Nanobody substitutions at a strand surface of ribosomal protein bL9

The surface that the nanobody covered was built mainly from β-strands, with hydrophobic side chains near the middle, charged ones toward the rim and stretches of helix alongside. It belongs to large ribosomal subunit protein bL9 from an unclassified Chloroflexota bacterium. All structures and binding outcomes here were computed, and none was measured in an assay.

Target sequence: MQVVLKCDVKGLGQANEVKNVSEGYARNYLIPRGLAIPATKESLEWVAREQEQARTLAGQQRTRAEALARRINEKPLHFKVKAGETGRMYGSITSKDIAEALSEVLNTEFDKRMIELEHPIRQTGVHLVEIKLPANVSAQAQVIVEAEDQ

Starting nanobody: QVQLVESGGGLVQAGGSLRLSCAASGAISSLVVMTWFRQAPGKEREFVAAVLLSSDITTYLPSVKGRFTISRDNAKNTVYLQMSSLKPEDTAVYYCGGIERGVYNPHGLRTYWGQGTQVTVSS

Folding the sequences together gives this model.
């Protein structure tokens, strides 16, 4: 018996998936509890439309993420820091600092968890920092760290 | 205003070398970084190398590190990209960039780009 799941069912599938299950499981458990509905021509057609709509929305999300990635790639960030003669910083630049700078430069909110930074930056120079975006898109931010004039 | 003019591109066999040049003119004292990017057909523009002008610290794309060297001649206001051990995947239009200290945003910088120079590496 085919059913359309109305919610996630552990060990079976996710909401809006069509699953083939035993008639007893469907009639005595899934359907009475509102976890599934019978697969009919109408419900299967509805699921097909919802899957196509989800695919379209995912494509739009990816397109937006790719556009944002290009903006990040084109907008280098600048930090002026106190550093010694070798360029070693007295402090550091963290994922939070980079997220705040990106948010300001691009007028778009960035969370520090989007910033792939294994260790805080402690050296002057040009650093490439990976930014995680939706839809498995990533960008490379140029983070330019320059020593302050004393 | 800053103007950037690239030269030195061309056709070269795999394993060969090329030296790209980028001559800078205009208000160049405001530049903080000189950079090279490249763009292969059908791909996005990719960082290749950069030099921080205040200290000569350099940064390279990992795939070109050890093969490419960015350098500069301050007397000529020119930045070079010495490319060696060239591979077919290095085929691209190479763009010189000059990154200027931002005016309106403490973290934002303005970037000037040259017209690009084609590098083609044949097998």
């Amino acid at each position: 018996m085919q059913v359309v799941l109305k919610c996630d069912v552990k060990g079976l599938g996710q909401a809006n998936e069509v699953k083939n299950v035993s008639e007893g499981y469907a009639r005595n458990y899934l359907i009475p509890r509102g976890l599934a509905i019978p697969a009919t021509k109408e419900s299967l057609e509805w699921v097909a439309r919802e899957q196509e709509q989800a695919r379209t929305l995912a494509g739009q999300q990816r397109t937006r993420a790719e556009a944002l990635a290009r903006r990040i790639n084109e907008k280098p960030l600048h930090f002026k820091v106190k550093a010694g003669e070798t360029g070693r910083m007295y402090g550091s630049i963290t994922s939070k600092d980079i997220a705040e700078a990106l948010s300001e430069v691009l007028n778009t909110e960035f969370d520090k968890r989007m910033i792939e930074l294994e260790h805080p930056i402690r050296q002057t120079g040009v650093h490439l920092v990976e930014i995680k975006l939706p839809a498995n898109v990533s960008a490379q931010a140029q983070v330019i760290v320059e020593a302050e004039d004393q | 205003q800053v103007q950037l003019v690239e030269s030195g591109g061309g056709l070269v066999q795999a394993g060969g070398s090329l030296r790209l040049s980028c001559a800078a003119s205009g208000a160049i004292s405001s530049l903080v970084v000189m950079t090279w990017f490249r763009q292969a057909p059908g791909k996005e523009r990719e960082f290749v190398a950069a030099v921080l002008l205040s200290s000569d610290i350099t940064t390279y794309l990992p795939s070109v590190k050890g093969r490419f060297t960015i350098s500069r001649d301050n007397a000529k206001n020119t930045v070079y990209l010495q490319m060696s051990s060239l591979k077919p995947e290095d085929t691209a239009v190479y763009y010189c960039g000059g990154i200027e200290r931002g005016v309106y945003n403490p973290h934002g910088l303005r970037t000037y780009w040259g017209q690009g120079t084609q590098v083609t590496v044949s097998s």

Numbering runs sequentially along each chain, with no antibody scheme. In the starting model, the nanobody's V33, F37, F47 and A50 covered a patch formed by target V126, L128, Q142 and I144, and its E44 made a salt bridge with target R70. CDR2 lay against target G125 and V126, while CDR3 ran along P76 to K80. Each variant was compared with the baseline, the best design up to that point.

T59N, in CDR2, was predicted to bind much more weakly. The threonine had rested against target V126 and hydrogen-bonded to its backbone, and with asparagine the complex could not be modelled reliably. Asparagine can also form hydrogen bonds, but its different reach and lack of a methyl group probably suited this spot poorly.

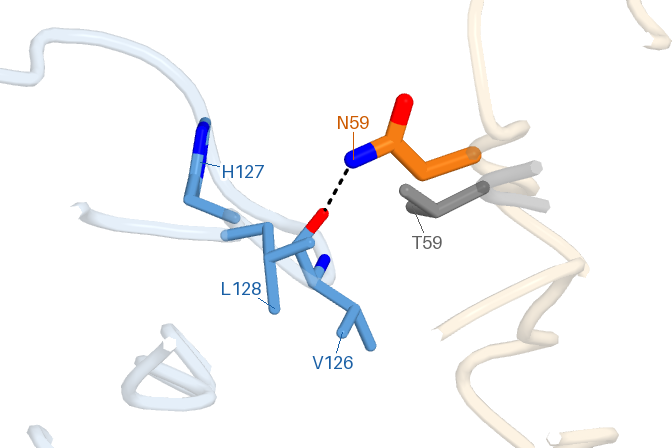
T59N near target V126, H127 and L128, with the old side chain in gray, the new one in orange and target residues in blue. In every panel, a dashed line is a polar contact in that particular model; some don't hold up in repeat predictions, and the text doesn't count them.

P106L, in CDR3, left predicted binding about the same. Proline and leucine both only grazed target H78 and E104, so the larger side chain found little extra surface. The proline was kept.

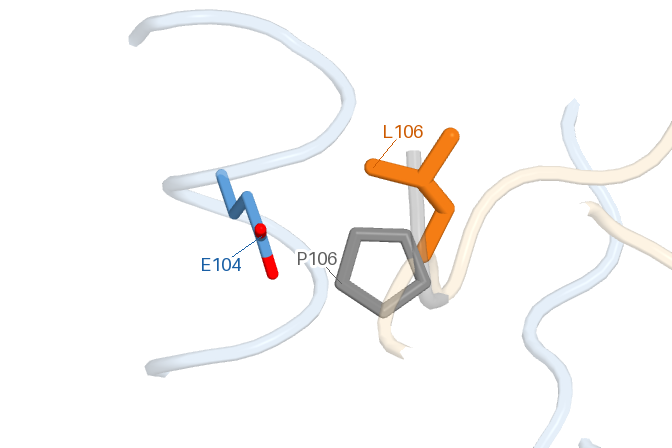
P106L beside target E104.

With R101N, also in CDR3, predicted binding was far weaker. The arginine had lain against target H78 and formed a salt bridge with E146, despite the nearby positive charge of K80. The variant had no dependable placement, plausibly because a short, neutral asparagine could replace neither the long contact surface nor the charge.

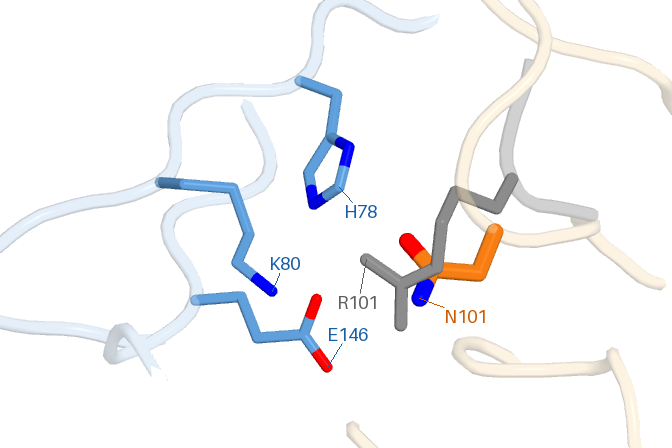
R101N laid onto the baseline pose, with target H78, K80 and E146.

T59I was predicted to bind much more weakly, and its position on the target was uncertain. Isoleucine keeps threonine's branched shape but has no hydroxyl to offer the backbone of target V126. Together with the asparagine result, this suggested that the site needed both a compact shape and a polar group.

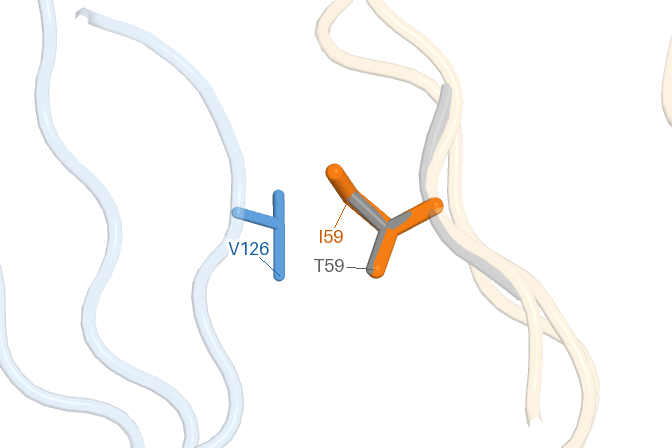
T59I laid onto the baseline pose, next to target V126.

The CDR2 substitution S54A weakened predicted binding. The serine had only brushed target E146, yet the alanine variant gave no reliable model of the complex. So slight a contact does not explain the loss, though the hydroxyl may have helped to shape the loop.

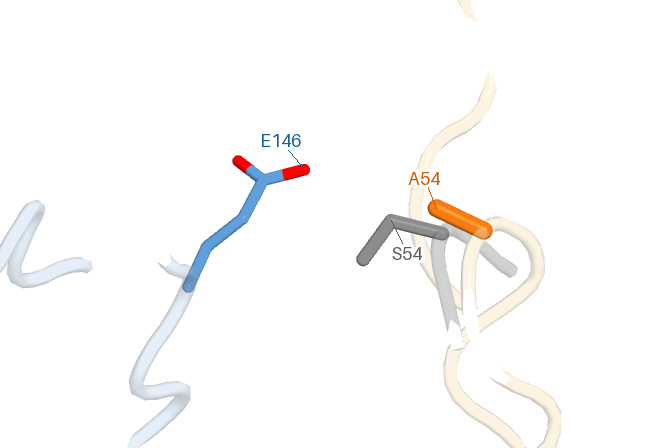
S54A laid onto the baseline pose, near target E146.

I57S, in the same loop, was predicted to bind more tightly and became the baseline. Isoleucine had pressed against target G125, whereas serine touched T124 and G125 only lightly. Glycine offers a hydrophobic partner little beyond backbone, so a small polar residue may have sat more comfortably at this edge.

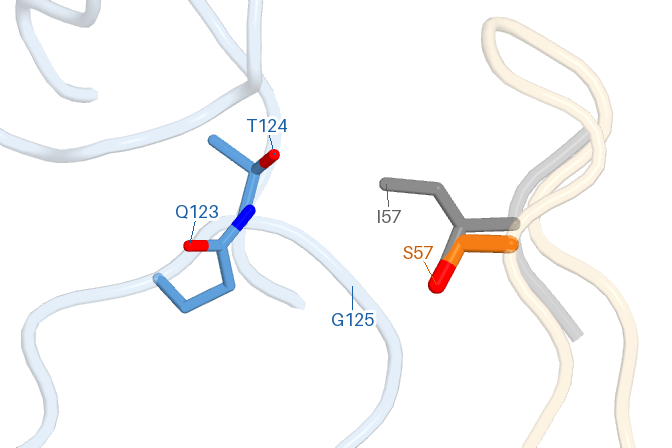
I57S with target Q123, T124 and G125.

L109M, in CDR3, tightened predicted binding further and was carried forward with I57S. Both side chains lay against target P76, H78 and I144, and a backbone hydrogen bond from the leucine to P76 was absent with methionine. The contacts therefore did not account for the gain, although an unbranched, flexible side chain may have fitted that surface better.

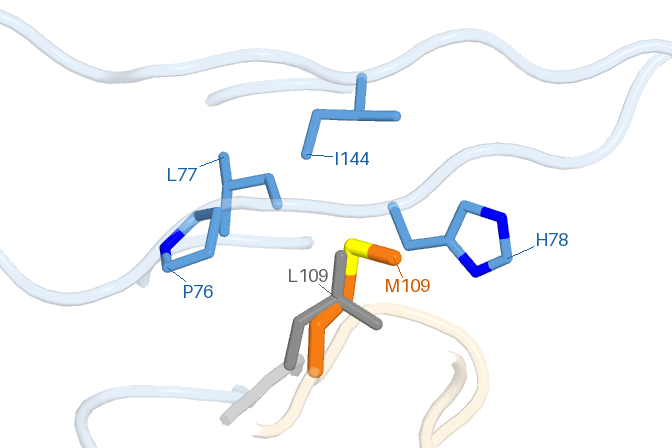
L109M among target P76, L77, H78 and I144.

L52I, in CDR2, was predicted to bind far more weakly. In this baseline the leucine skimmed target G125, I144 and V145, while isoleucine sat more firmly on G125 and V126. Closer contact brought no benefit, perhaps because branching next to the backbone disturbed how the loop was seated.

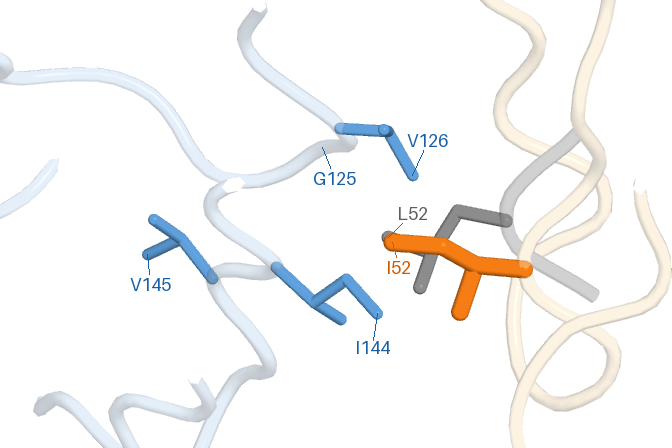
L52I with target G125, V126, I144 and V145.

Predicted binding was also much weaker for L52V. Valine rested on target G125 alone, without leucine's light reach to I144 and V145. It is smaller than isoleucine but branches at the same carbon, which pointed to shape as a likely shared problem.

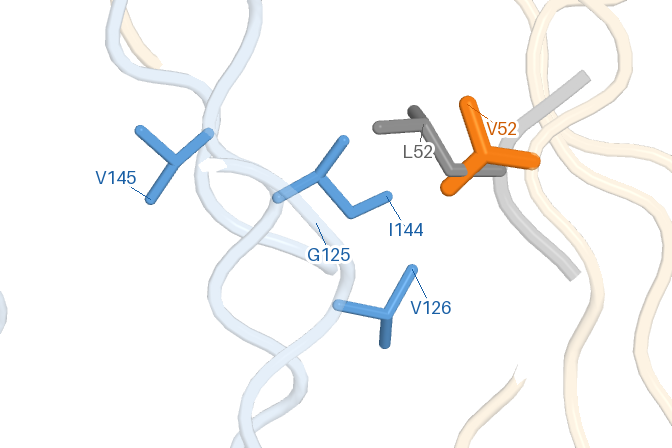
L52V with target G125, V126, I144 and V145.

The CDR3 variant I99L was predicted to bind more tightly, and the substitution joined I57S and L109M in the baseline. Target P76 and I144 were the partners both before and after. Since the two side chains are isomers, the gain presumably came from a better fit of leucine's shape between these nonpolar residues.

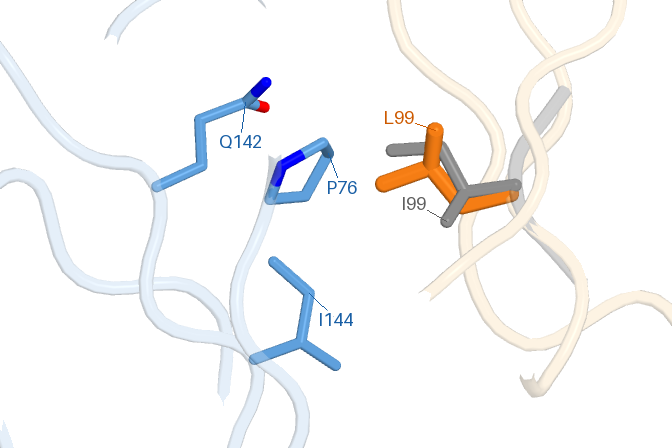
I99L with target P76, Q142 and I144.

Y104S made no appreciable difference to predicted binding and was not adopted. Neither residue at this CDR3 position held a lasting contact with the target, consistent with the aromatic ring being dispensable.

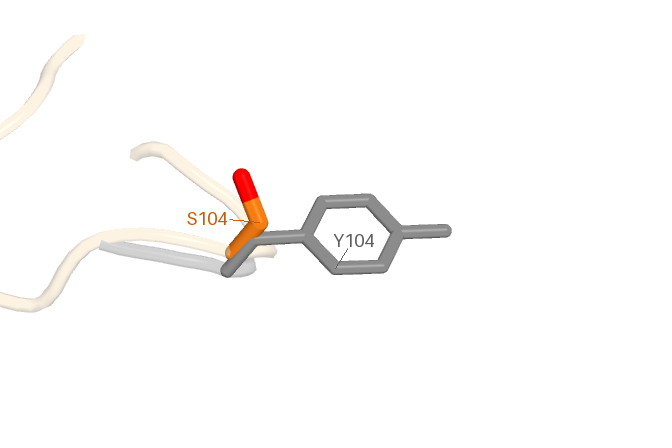
Y104S, with no target residue close enough to be drawn.

For L52Y, the prediction was much weaker binding. The leucine by now lay against target T124 and G125, and the tyrosine variant could not be placed with confidence. The ring was probably too bulky, and with the isoleucine and valine results it suggested a space closely matched to leucine.

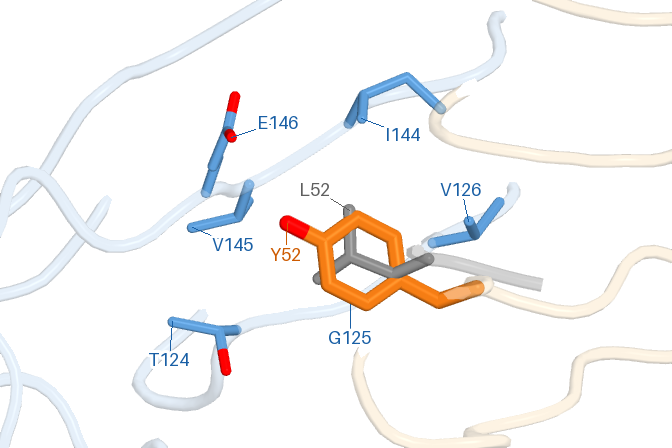
L52Y with target T124 to V126 and I144 to E146.

M109L, which restored the original leucine, was predicted to bind more weakly, so methionine stayed. The leucine still met target P76, H78 and I144, but a contact between the nanobody's V32 in CDR1 and target E146 disappeared. The preference for methionine thus held with L99 present, and may have involved how the whole nanobody settled on the surface.

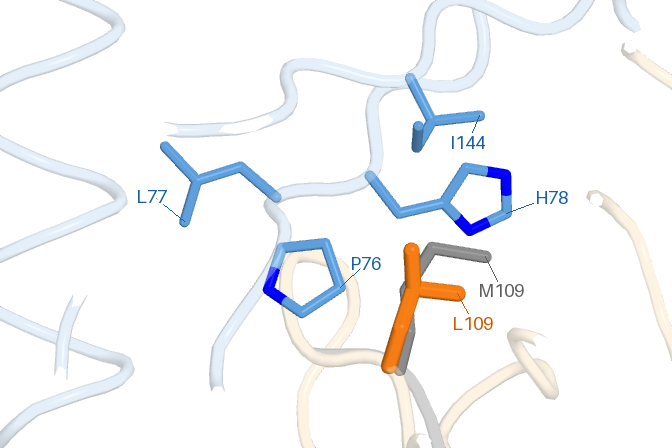
M109L among target P76, L77, H78 and I144.

Predicted binding was essentially unchanged by T111S, in CDR3. Threonine had just reached target P76, and serine made similarly faint contact with E74 and P76. The methyl group seemed to matter little at this margin, and the baseline stood.

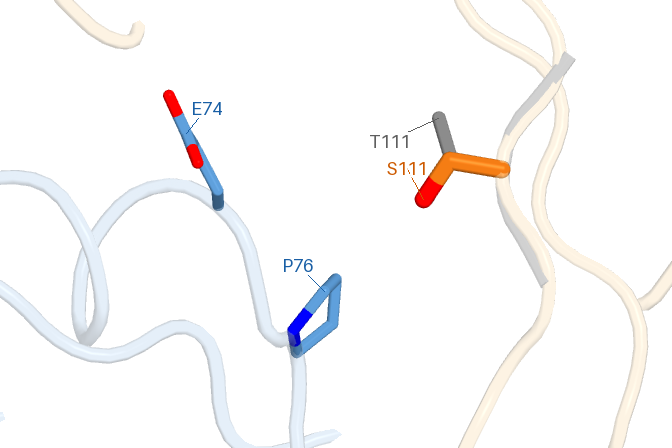
T111S near target E74 and P76.

G102D was predicted to bind about as well as the baseline and was not kept. Neither glycine nor aspartate engaged the target consistently, so this part of CDR3 apparently tolerated a charge without gaining from it.

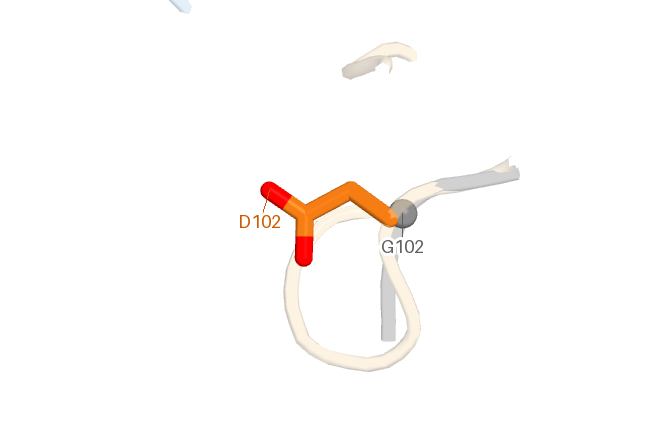
G102D, with no target residue close enough to be drawn.

T59I, tried again on the baseline carrying I57S, I99L and L109M, was once more predicted to bind much more weakly. The threonine had retained its contact and backbone hydrogen bond with target V126, and the isoleucine variant again lacked a reliable placement. The gains elsewhere evidently could not make up for the missing hydroxyl.

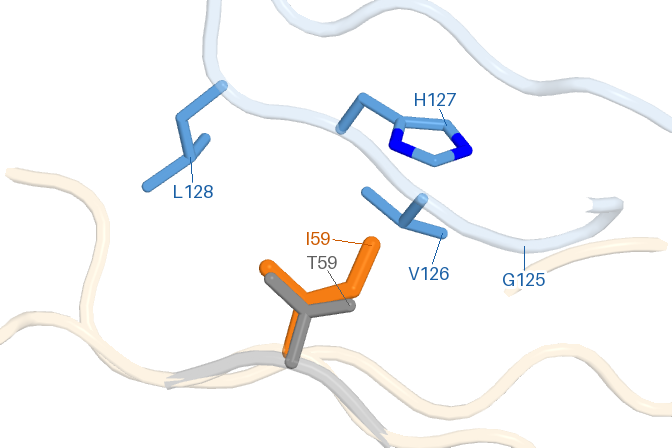
T59I laid onto the baseline pose, with target G125, V126, H127 and L128.

The best design overall was I57S/I99L/L109M, which was predicted to bind far more tightly than the starting nanobody and had a confidently modelled interface.

Final nanobody: QVQLVESGGGLVQAGGSLRLSCAASGAISSLVVMTWFRQAPGKEREFVAAVLLSSDSTTYLPSVKGRFTISRDNAKNTVYLQMSSLKPEDTAVYYCGGLERGVYNPHGMRTYWGQGTQVTVSS

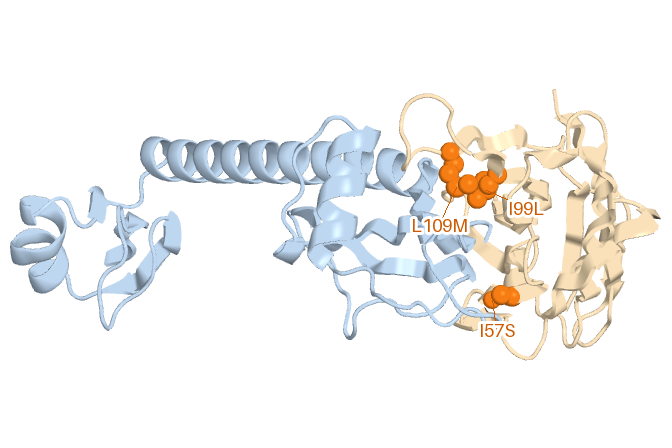
The final complex, with the target in pale blue, the nanobody in pale orange and the side chains that differ from the start as orange spheres.

On this surface, the predictions favored well-fitted hydrophobic side chains held between precise polar contacts. The nanobody's L99 and M109 suited the patch around target P76 and I144, while T59 supplied a compact hydrogen-bonding partner for the backbone of target V126, and R101 a long, positive side chain reaching target E146. In CDR2, leucine was preferred at position 52 and serine at both 54 and 57. The nanobody's V33, F37, F47 and A50 on the hydrophobic patch, E44 at target R70, and H107 bonded to the backbone of target H78 also carried the modelled interface, though none was varied.

The predictions argued against replacing T59 with asparagine or isoleucine, exchanging R101 for a short neutral residue, removing the S54 hydroxyl, or putting β-branched or large aromatic side chains at position 52. The substitutions tried at nanobody positions 102, 104, 106 and 111, which had little or no contact with the target, were tolerated but brought no predicted gain.